# Fitting a helical minibinder to a DUF1877 protein

How can a small helical protein cover greasy side chains while also satisfying the acidic groups and exposed backbone beside them? That is the problem posed by this loop-rich site on a DUF1877 domain-containing protein from Paenibacillus. Every structure and binding effect described here is computed, not measured.

Target sequence: MGMIGIYVAISEEEARQLADGQLLPDDMELYERDDQLDIDKSWQAISFVLTGELAGGSPPLSYAVPTIGELLLDYGDYGAFYLLPAQLAEAAQALSEISEEEFHNLYVQHSPIEHQIYPVTEGEDPKELLDYLEHHFTALVAYYRRAAERGQGMLFYIA

Starting 85-residue binder: RRRSPSRQLVRLILFMIDQMLDQFKRSPKTKKNLKIRIAVLEKYLKILEEMLENADPEEAEMLEEMIEILEEVIEELEEEIEEQQ

The predicted pose of the binder on its target:
Amino acid sequence: MGMIGIYVAISEEEARQLADGQLLPDDMELYERDDQLDIDKSWQAISFVLTGELAGGSPPLSYAVPTIGELLLDYGDYGAFYLLPAQLAEAAQALSEISEEEFHNLYVQHSPIEHQIYPVTEGEDPKELLDYLEHHFTALVAYYRRAAERGQGMLFYIA
Amino acid sequence: RRRSPSRQLVRLILFMIDQMLDQFKRSPKTKKNLKIRIAVLEKYLKILEEMLENADPEEAEMLEEMIEILEEVIEELEEEIEEQQ
């Protein structure tokens, strides 16, 4: 029943080929890659904290968890989404500007607990959820920054 | 012609809605909580309606069915709020 969000940093050429329809995610052997990030079930709640939207939102913050829109590719049960290097660089910059204190403030402001955003359950401890989301958000920012420094794009999917 | 949403995207959005509706059954029914639920359901309705604009016939049937369900849930919640004064 749990659904996990997975990021794979991809080369500029791979990103371009995905965008041009010359490369399919099924041919990339994504599950065999050593360089990937798993943010567990945190993907919708992180996106909601950052954007205030249930899905999507305004770029560049919506690029943190791309789940709806025109960047969708056929893959797995829920699709895959890609970012070109320019989009990834923009996202990495914007995400890096969000301090832990600001993430906490957005968490309070948007309140995934009150809105029952996946994976919130009955009786959720607000502090434990915040710590869980902060942990994965910190990892996500670091992953995006490393990919941006290498001129890479990104692919995201839910397994 | 027009691009339609993939079945995979429809499946994801429906999963998110089903998870939320399941949690609604387990949560306290305070007037504040009921108003928040309505606001969330209305945001999901907007998403479904936007997806419907480009849906193929099978996707459209699935989306329309969920839209009807959400509209019925909203009506029930509004009635419950009214009963609480």
């Amino acid at each position: 029943m749990g659904m996990i969000g997975i990021y794979v940093a991809i080369s500029e050429e791979e990103a371009r080929q995905l965008a041009d329809g010359q490369l399919l995610p099924d041919d990339m052997e994504l599950y065999e890659r050593d360089d990937q990030l798993d943010i567990d079930k945190s993907w919708q709640a992180i996106s909601f904290v950052l954007t205030g939207e249930l899905a999507g939102g305004s770029p560049p913050l919506s690029y943190a968890v791309p789940t709806i829109g025109e960047l969708l590719l056929d893959y797995g049960d829920y699709g895959a989404f890609y970012l070109l290097p320019a989009q990834l660089a923009e996202a990495a910059q914007a995400l890096s500007e969000i301090s832990e204190e600001e993430f906490h403030n957005l968490y309070v402001q948007h309140s995934p607990i009150e809105h029952q955003i996946y994976p919130v359950t009955e009786g959720e401890d607000p502090k434990e959820l915040l710590d869980y989301l902060e942990h994965h958000f910190t990892a996500l920012v670091a992953y995006y920054r490393r990919a941006a420094e290498r001129g890479q794009g990104m692919l995201f999917y839910i397994a | 012609r027009r691009r339609s949403p993939s079945r995979q995207l429809v499946r994801l959005i429906l999963f998110m809605i089903d998870q939320m509706l399941d949690q609604f059954k387990r949560s306290p029914k305070t007037k504040k909580n009921l108003k928040i639920r309505i606001a969330v359901l209305e945001k999901y309705l907007k998403i479904l309606e936007e997806m419907l604009e480009n849906a193929d016939p099978e996707e459209a049937e699935m989306l329309e069915e969920m839209i009807e369900i959400l509209e019925e849930v909203i009506e029930e919640l509004e009635e419950e709020i009214e009963e609480q004064q």

Each step makes replacements in the parent sequence, the best design up to that point, and is judged against it.

## The start of helix 1 and its neighbors

Step 1. Binder R3 grazes target E70, while binder Y44 hydrogen-bonds to target Q44 and rests on L54. Should R3D/Y44V be avoided?

Prediction: Yes, binding drops sharply, and no reliable pose emerges. Valine cannot make tyrosine's hydrogen bond, and aspartate may repel target E70, but their effects cannot be separated.

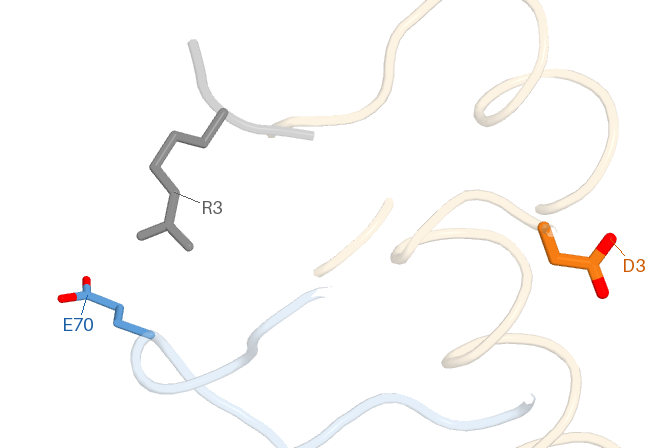
R3D near target E70, with the variant overlaid on the parent's pose (old side chain gray, new orange, target residues blue). These views use one predicted model apiece and draw its polar contacts as dashes; the text counts only contacts that most of the models share.

Step 2. Binder Q8 lies along the target's D74–G79 loop, hydrogen-bonding to D74 and the backbone of Y75 and G76. Does the binder attach better after Q8R?

Prediction: No, it attaches less well. Arginine forms a salt bridge with target D74, but the backbone bond to Y75 disappears, as does binder R11's bond to target D77. The added charge apparently does not repay these losses.

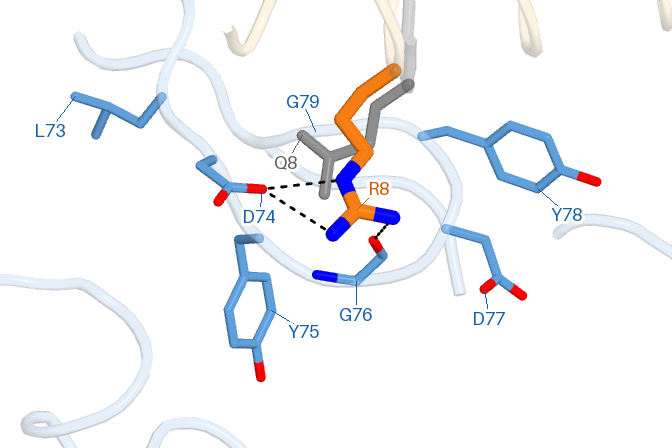
Q8R beside target residues L73 to G79.

Step 3. Binder S6 only brushes target L72. Is S6F worth pursuing?

Prediction: No, it binds far worse. The phenylalanine finds no stable partner, and binder F24 loses its packing on target Q116. These contacts do not explain so large a drop.

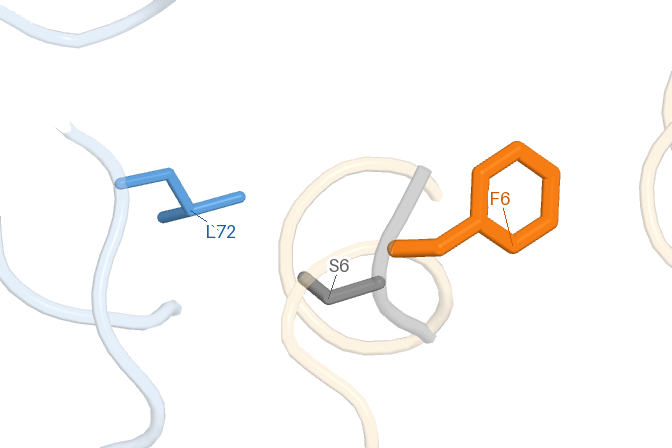
S6F near target L72.

Step 4. Binder L9 packs against target I68. Should L9N be avoided?

Prediction: No, it boosts binding and enters the parent sequence. Asparagine keeps the I68 contact, reaches target L72 and hydrogen-bonds to the backbone of T67. Binder M16 and M51 also settle against target T67 and I68, respectively. A small amide probably suits a spot where loop backbone is available to pair with.

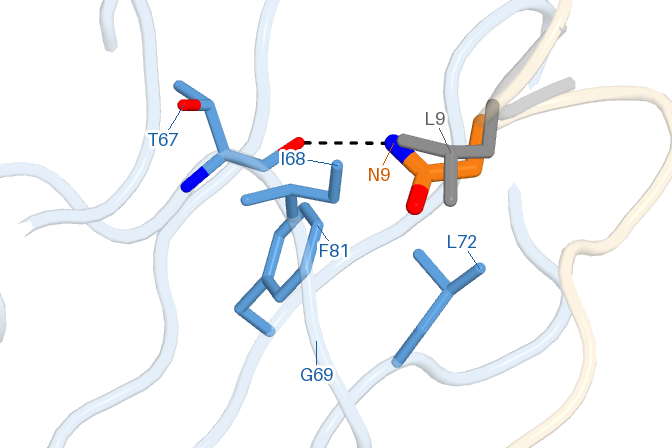
L9N among target T67, I68, G69, L72 and F81.

## The hydrophobic middle

Step 5. Binder L12 nestles against target W43, T67, Y78 and I158. Does L12S improve attachment?

Prediction: No, the binder attaches much less well. The pose shifts, serine meets target Q44 and Y118 instead, and binder Q8 loses its bond to target D74. Serine is probably too small and polar to fill this patch and hold the helix in place.

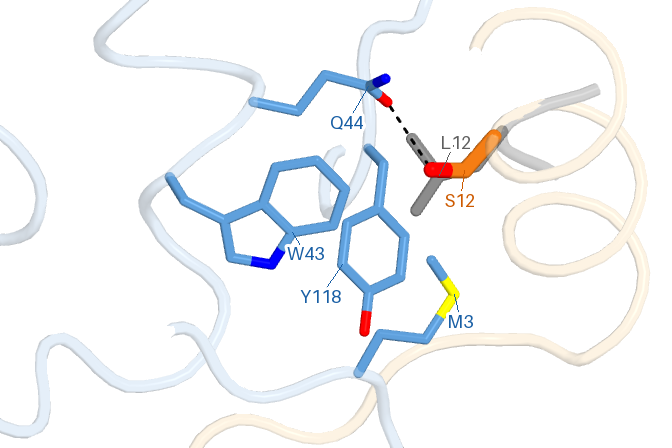
L12S with target M3, W43, Q44 and Y118, the parent overlaid on the variant's pose.

Step 6. Binder I47, on helix 2, lightly touches target L54, A55 and I68. Is I47F worth pursuing?

Prediction: No, it binds far worse. The ring packs on target A55 and I68, but binder K32 loses its salt bridge to target E114. The extra bulk may nudge helix 2 out of position.

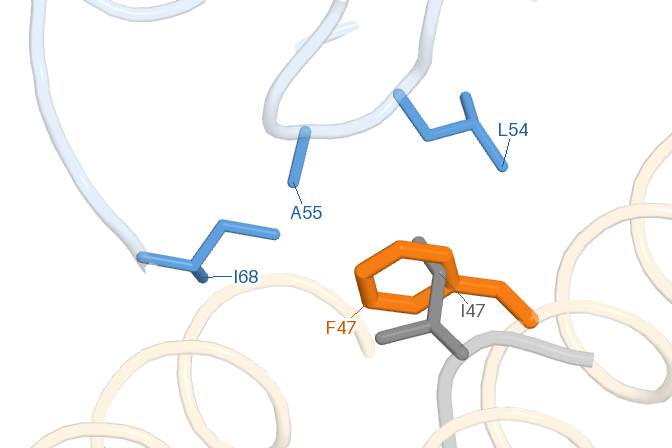
I47F beside target L54, A55 and I68.

Step 7. Binder I36 rests on target E114 and H115. Should I36H be avoided?

Prediction: Yes, binding falls steeply. Histidine hydrogen-bonds to target E114 but gives up H115. Nonpolar packing seems to matter more here than an added polar bond.

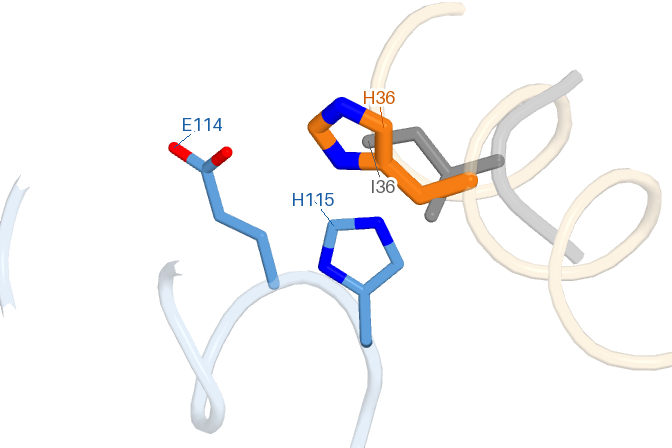
I36H next to target E114 and H115.

## Along helix 1 and out to the rim

Step 8. Binder R3 has no lasting target contact in the current parent sequence. Does R3H help the binder attach?

Prediction: No, it attaches about as before, so R3 stays. Histidine merely skims target E70. This tolerance casts some suspicion on Y44V in step 1, though aspartate is never tested alone.

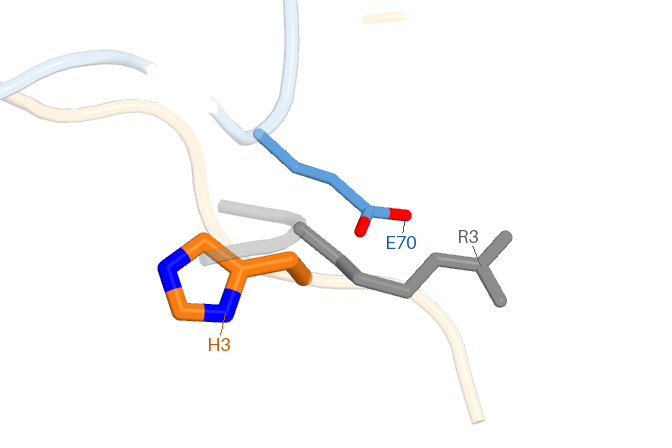
R3H near target E70.

Step 9. Binder Q19 packs on target Y118. Is Q19H worth pursuing?

Prediction: Yes, it binds better and is carried forward. Histidine keeps Y118, adds target P119 and hydrogen-bonds to the backbone of V120. A flat ring with polar nitrogens can pack and bond at once, which likely outweighs lost contacts such as binder S27's bond to target Q116.

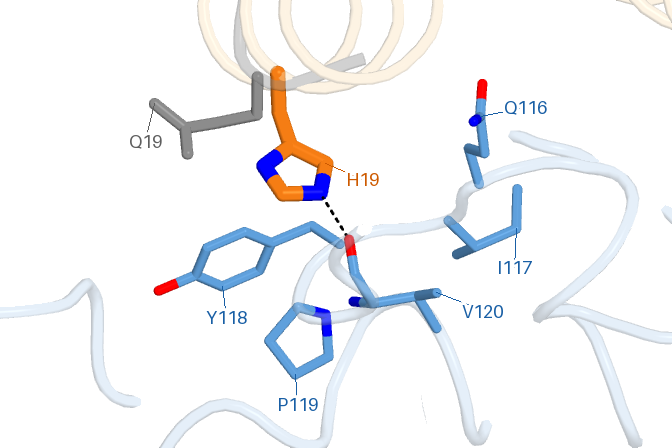
Q19H against target residues Q116 to V120.

Step 10. Binder Q8 still lines the target's D74–G79 loop, bonding to the backbone of Y75 and G76. With N9 and H19 now in the binder, should Q8R be avoided?

Prediction: Not necessarily; it is neutral here, and Q8 stays. Arginine again gains the salt bridge to target D74 and loses the Y75 backbone bond, but binder R11 keeps its bond to target D77. That may explain the difference from step 2. In neither setting does arginine beat glutamine.

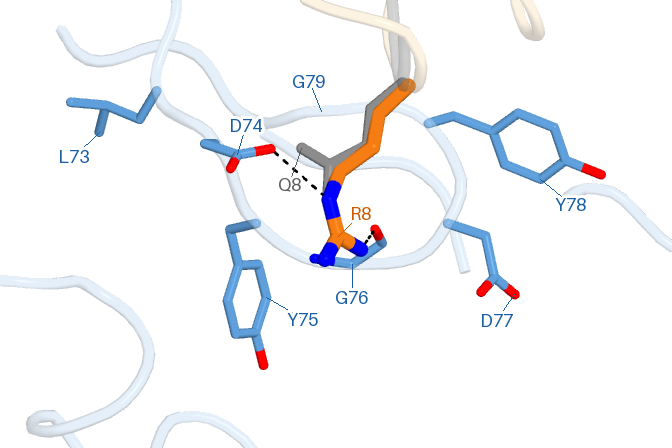
Q8R along target residues L73 to G79.

Step 11. Binder N54, on helix 2, makes no persistent contact with the target. Does the binder attach better after N54T?

Prediction: No, about as before, and the replacement is not kept. Threonine also stays clear of the target. Far away, binder P5 gains packing on target L72–D74 while binder R3 loses a backbone bond to target L72, with no net benefit.

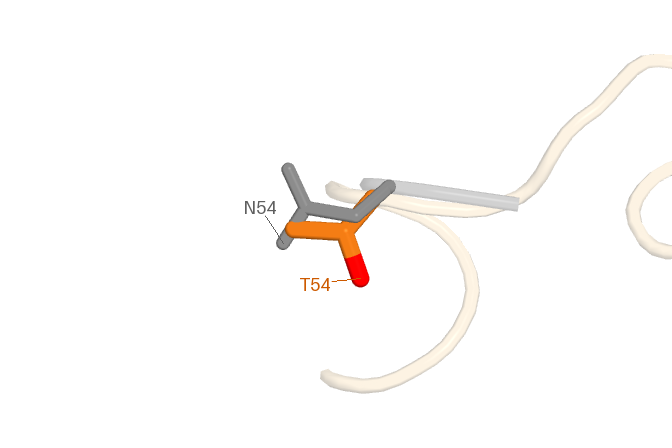
N54T, with no target residue close enough to draw.

## The end of helix 1 and accompanying positions

Step 12. Binder I13 grazes target A55, T67 and I68. Binder Q23 packs on target Q116 and T121 and hydrogen-bonds to Q116 and the backbone of E122. Is I13L/Q23T worth pursuing?

Prediction: No, it binds worse. Leucine only brushes target A55, and threonine keeps the packing but neither hydrogen bond. Its shorter reach is a plausible cause, although I13L may contribute.

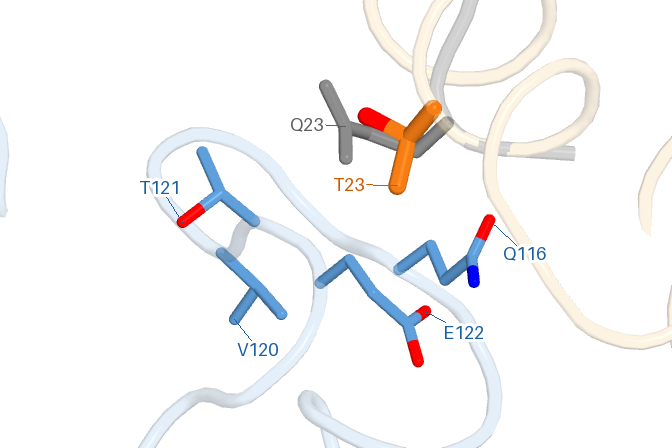
Q23T beside target Q116, V120, T121 and E122.

Step 13. Binder P28, in the loop after helix 1, skims target E122. Binder Y44 still bonds to target Q44 and packs on L54. Should P28Y/Y44K be avoided?

Prediction: Yes, binding drops greatly, leaving no dependable pose. Both variants lacking binder Y44 fare this way, suggesting that it is an anchor. Neither isolates it, however, and removing proline could also disturb the loop.

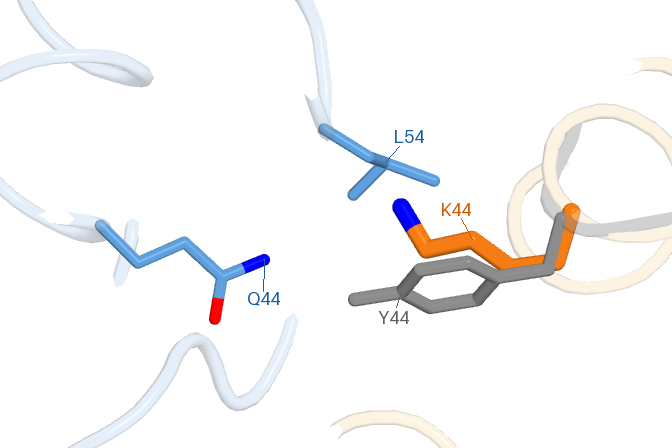
Y44K near target Q44 and L54, with the variant overlaid on the parent's pose.

Step 14. Binder P5 has no steady partner, and binder M20 just reaches target H115 and Q116. Does P5A/M20N improve attachment?

Prediction: Yes, the binder attaches better, and both replacements are kept. Alanine packs on target L72, L73 and D74, while asparagine hydrogen-bonds to the backbone of H115 and Q116. Binder S27 gains bonds to target Q116 and E122. Either replacement could drive the gain, though the amide's backbone pairing recalls step 4.

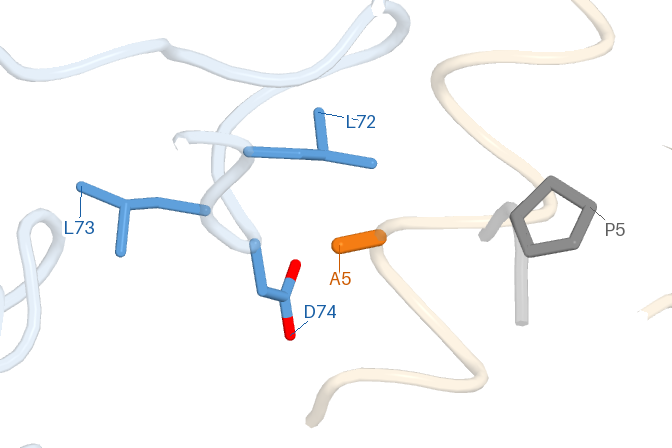
P5A beside target L72, L73 and D74, the parent overlaid on the variant's pose.

Step 15. Binder R26 lies at the fringe of target E122. Is R26K worth pursuing?

Prediction: Not for binding, which is essentially unchanged, so R26 stays. Lysine keeps the charge and the glancing contact. Binder S27 loses its bonds to target Q116 and E122, suggesting that they contribute little.

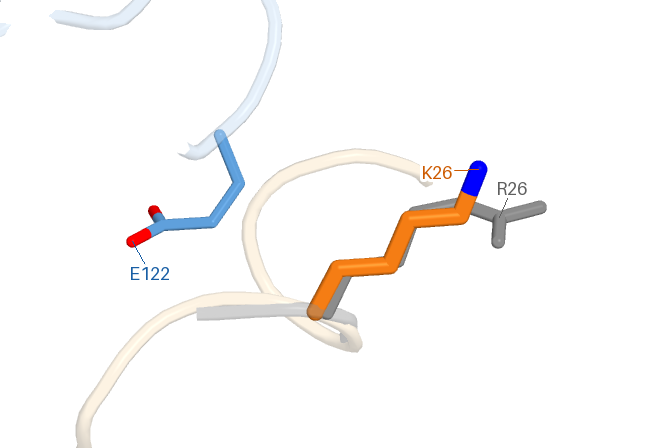
R26K near target E122.

## The whole interface

The best design comes from step 14 and carries P5A/L9N/Q19H/M20N. It is predicted to bind far better than the starting binder, with a confidently modelled interface.

Final sequence: RRRSASRQNVRLILFMIDHNLDQFKRSPKTKKNLKIRIAVLEKYLKILEEMLENADPEEAEMLEEMIEILEEVIEELEEEIEEQQ

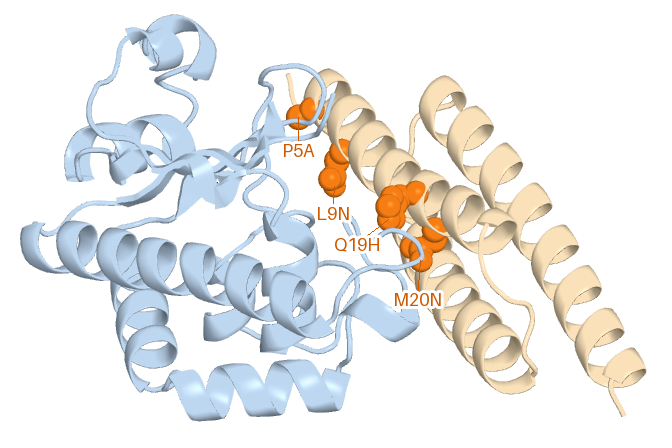
The final complex, with the target pale blue, the binder pale orange and side chains that differ from the start as orange spheres.

What does this target want from a binder? The predictions favor a hydrophobic center, with binder L12 against target W43, T67, Y78 and I158, flanked by binder F15 and M16, which are never varied. On helix 2, they favor nonpolar I36 against target E114 and H115 and, less certainly, aromatic Y44 bonding to target Q44.

Around that center, the predictions favor uncharged polar side chains that reach the target's loop backbone: binder Q8 to target Y75 and G76, binder N9 to target T67, and binder H19 to target V120. Binder N20 and Q23 fit the same pattern, though they, like the small A5, are supported only by paired replacements.

The predictions argue against a small polar residue at binder position 12, histidine at 36 and bulky phenylalanine at 6 or 47, and they offer no reward for arginine at 8. A new contact seems most useful when the existing anchors stay in place.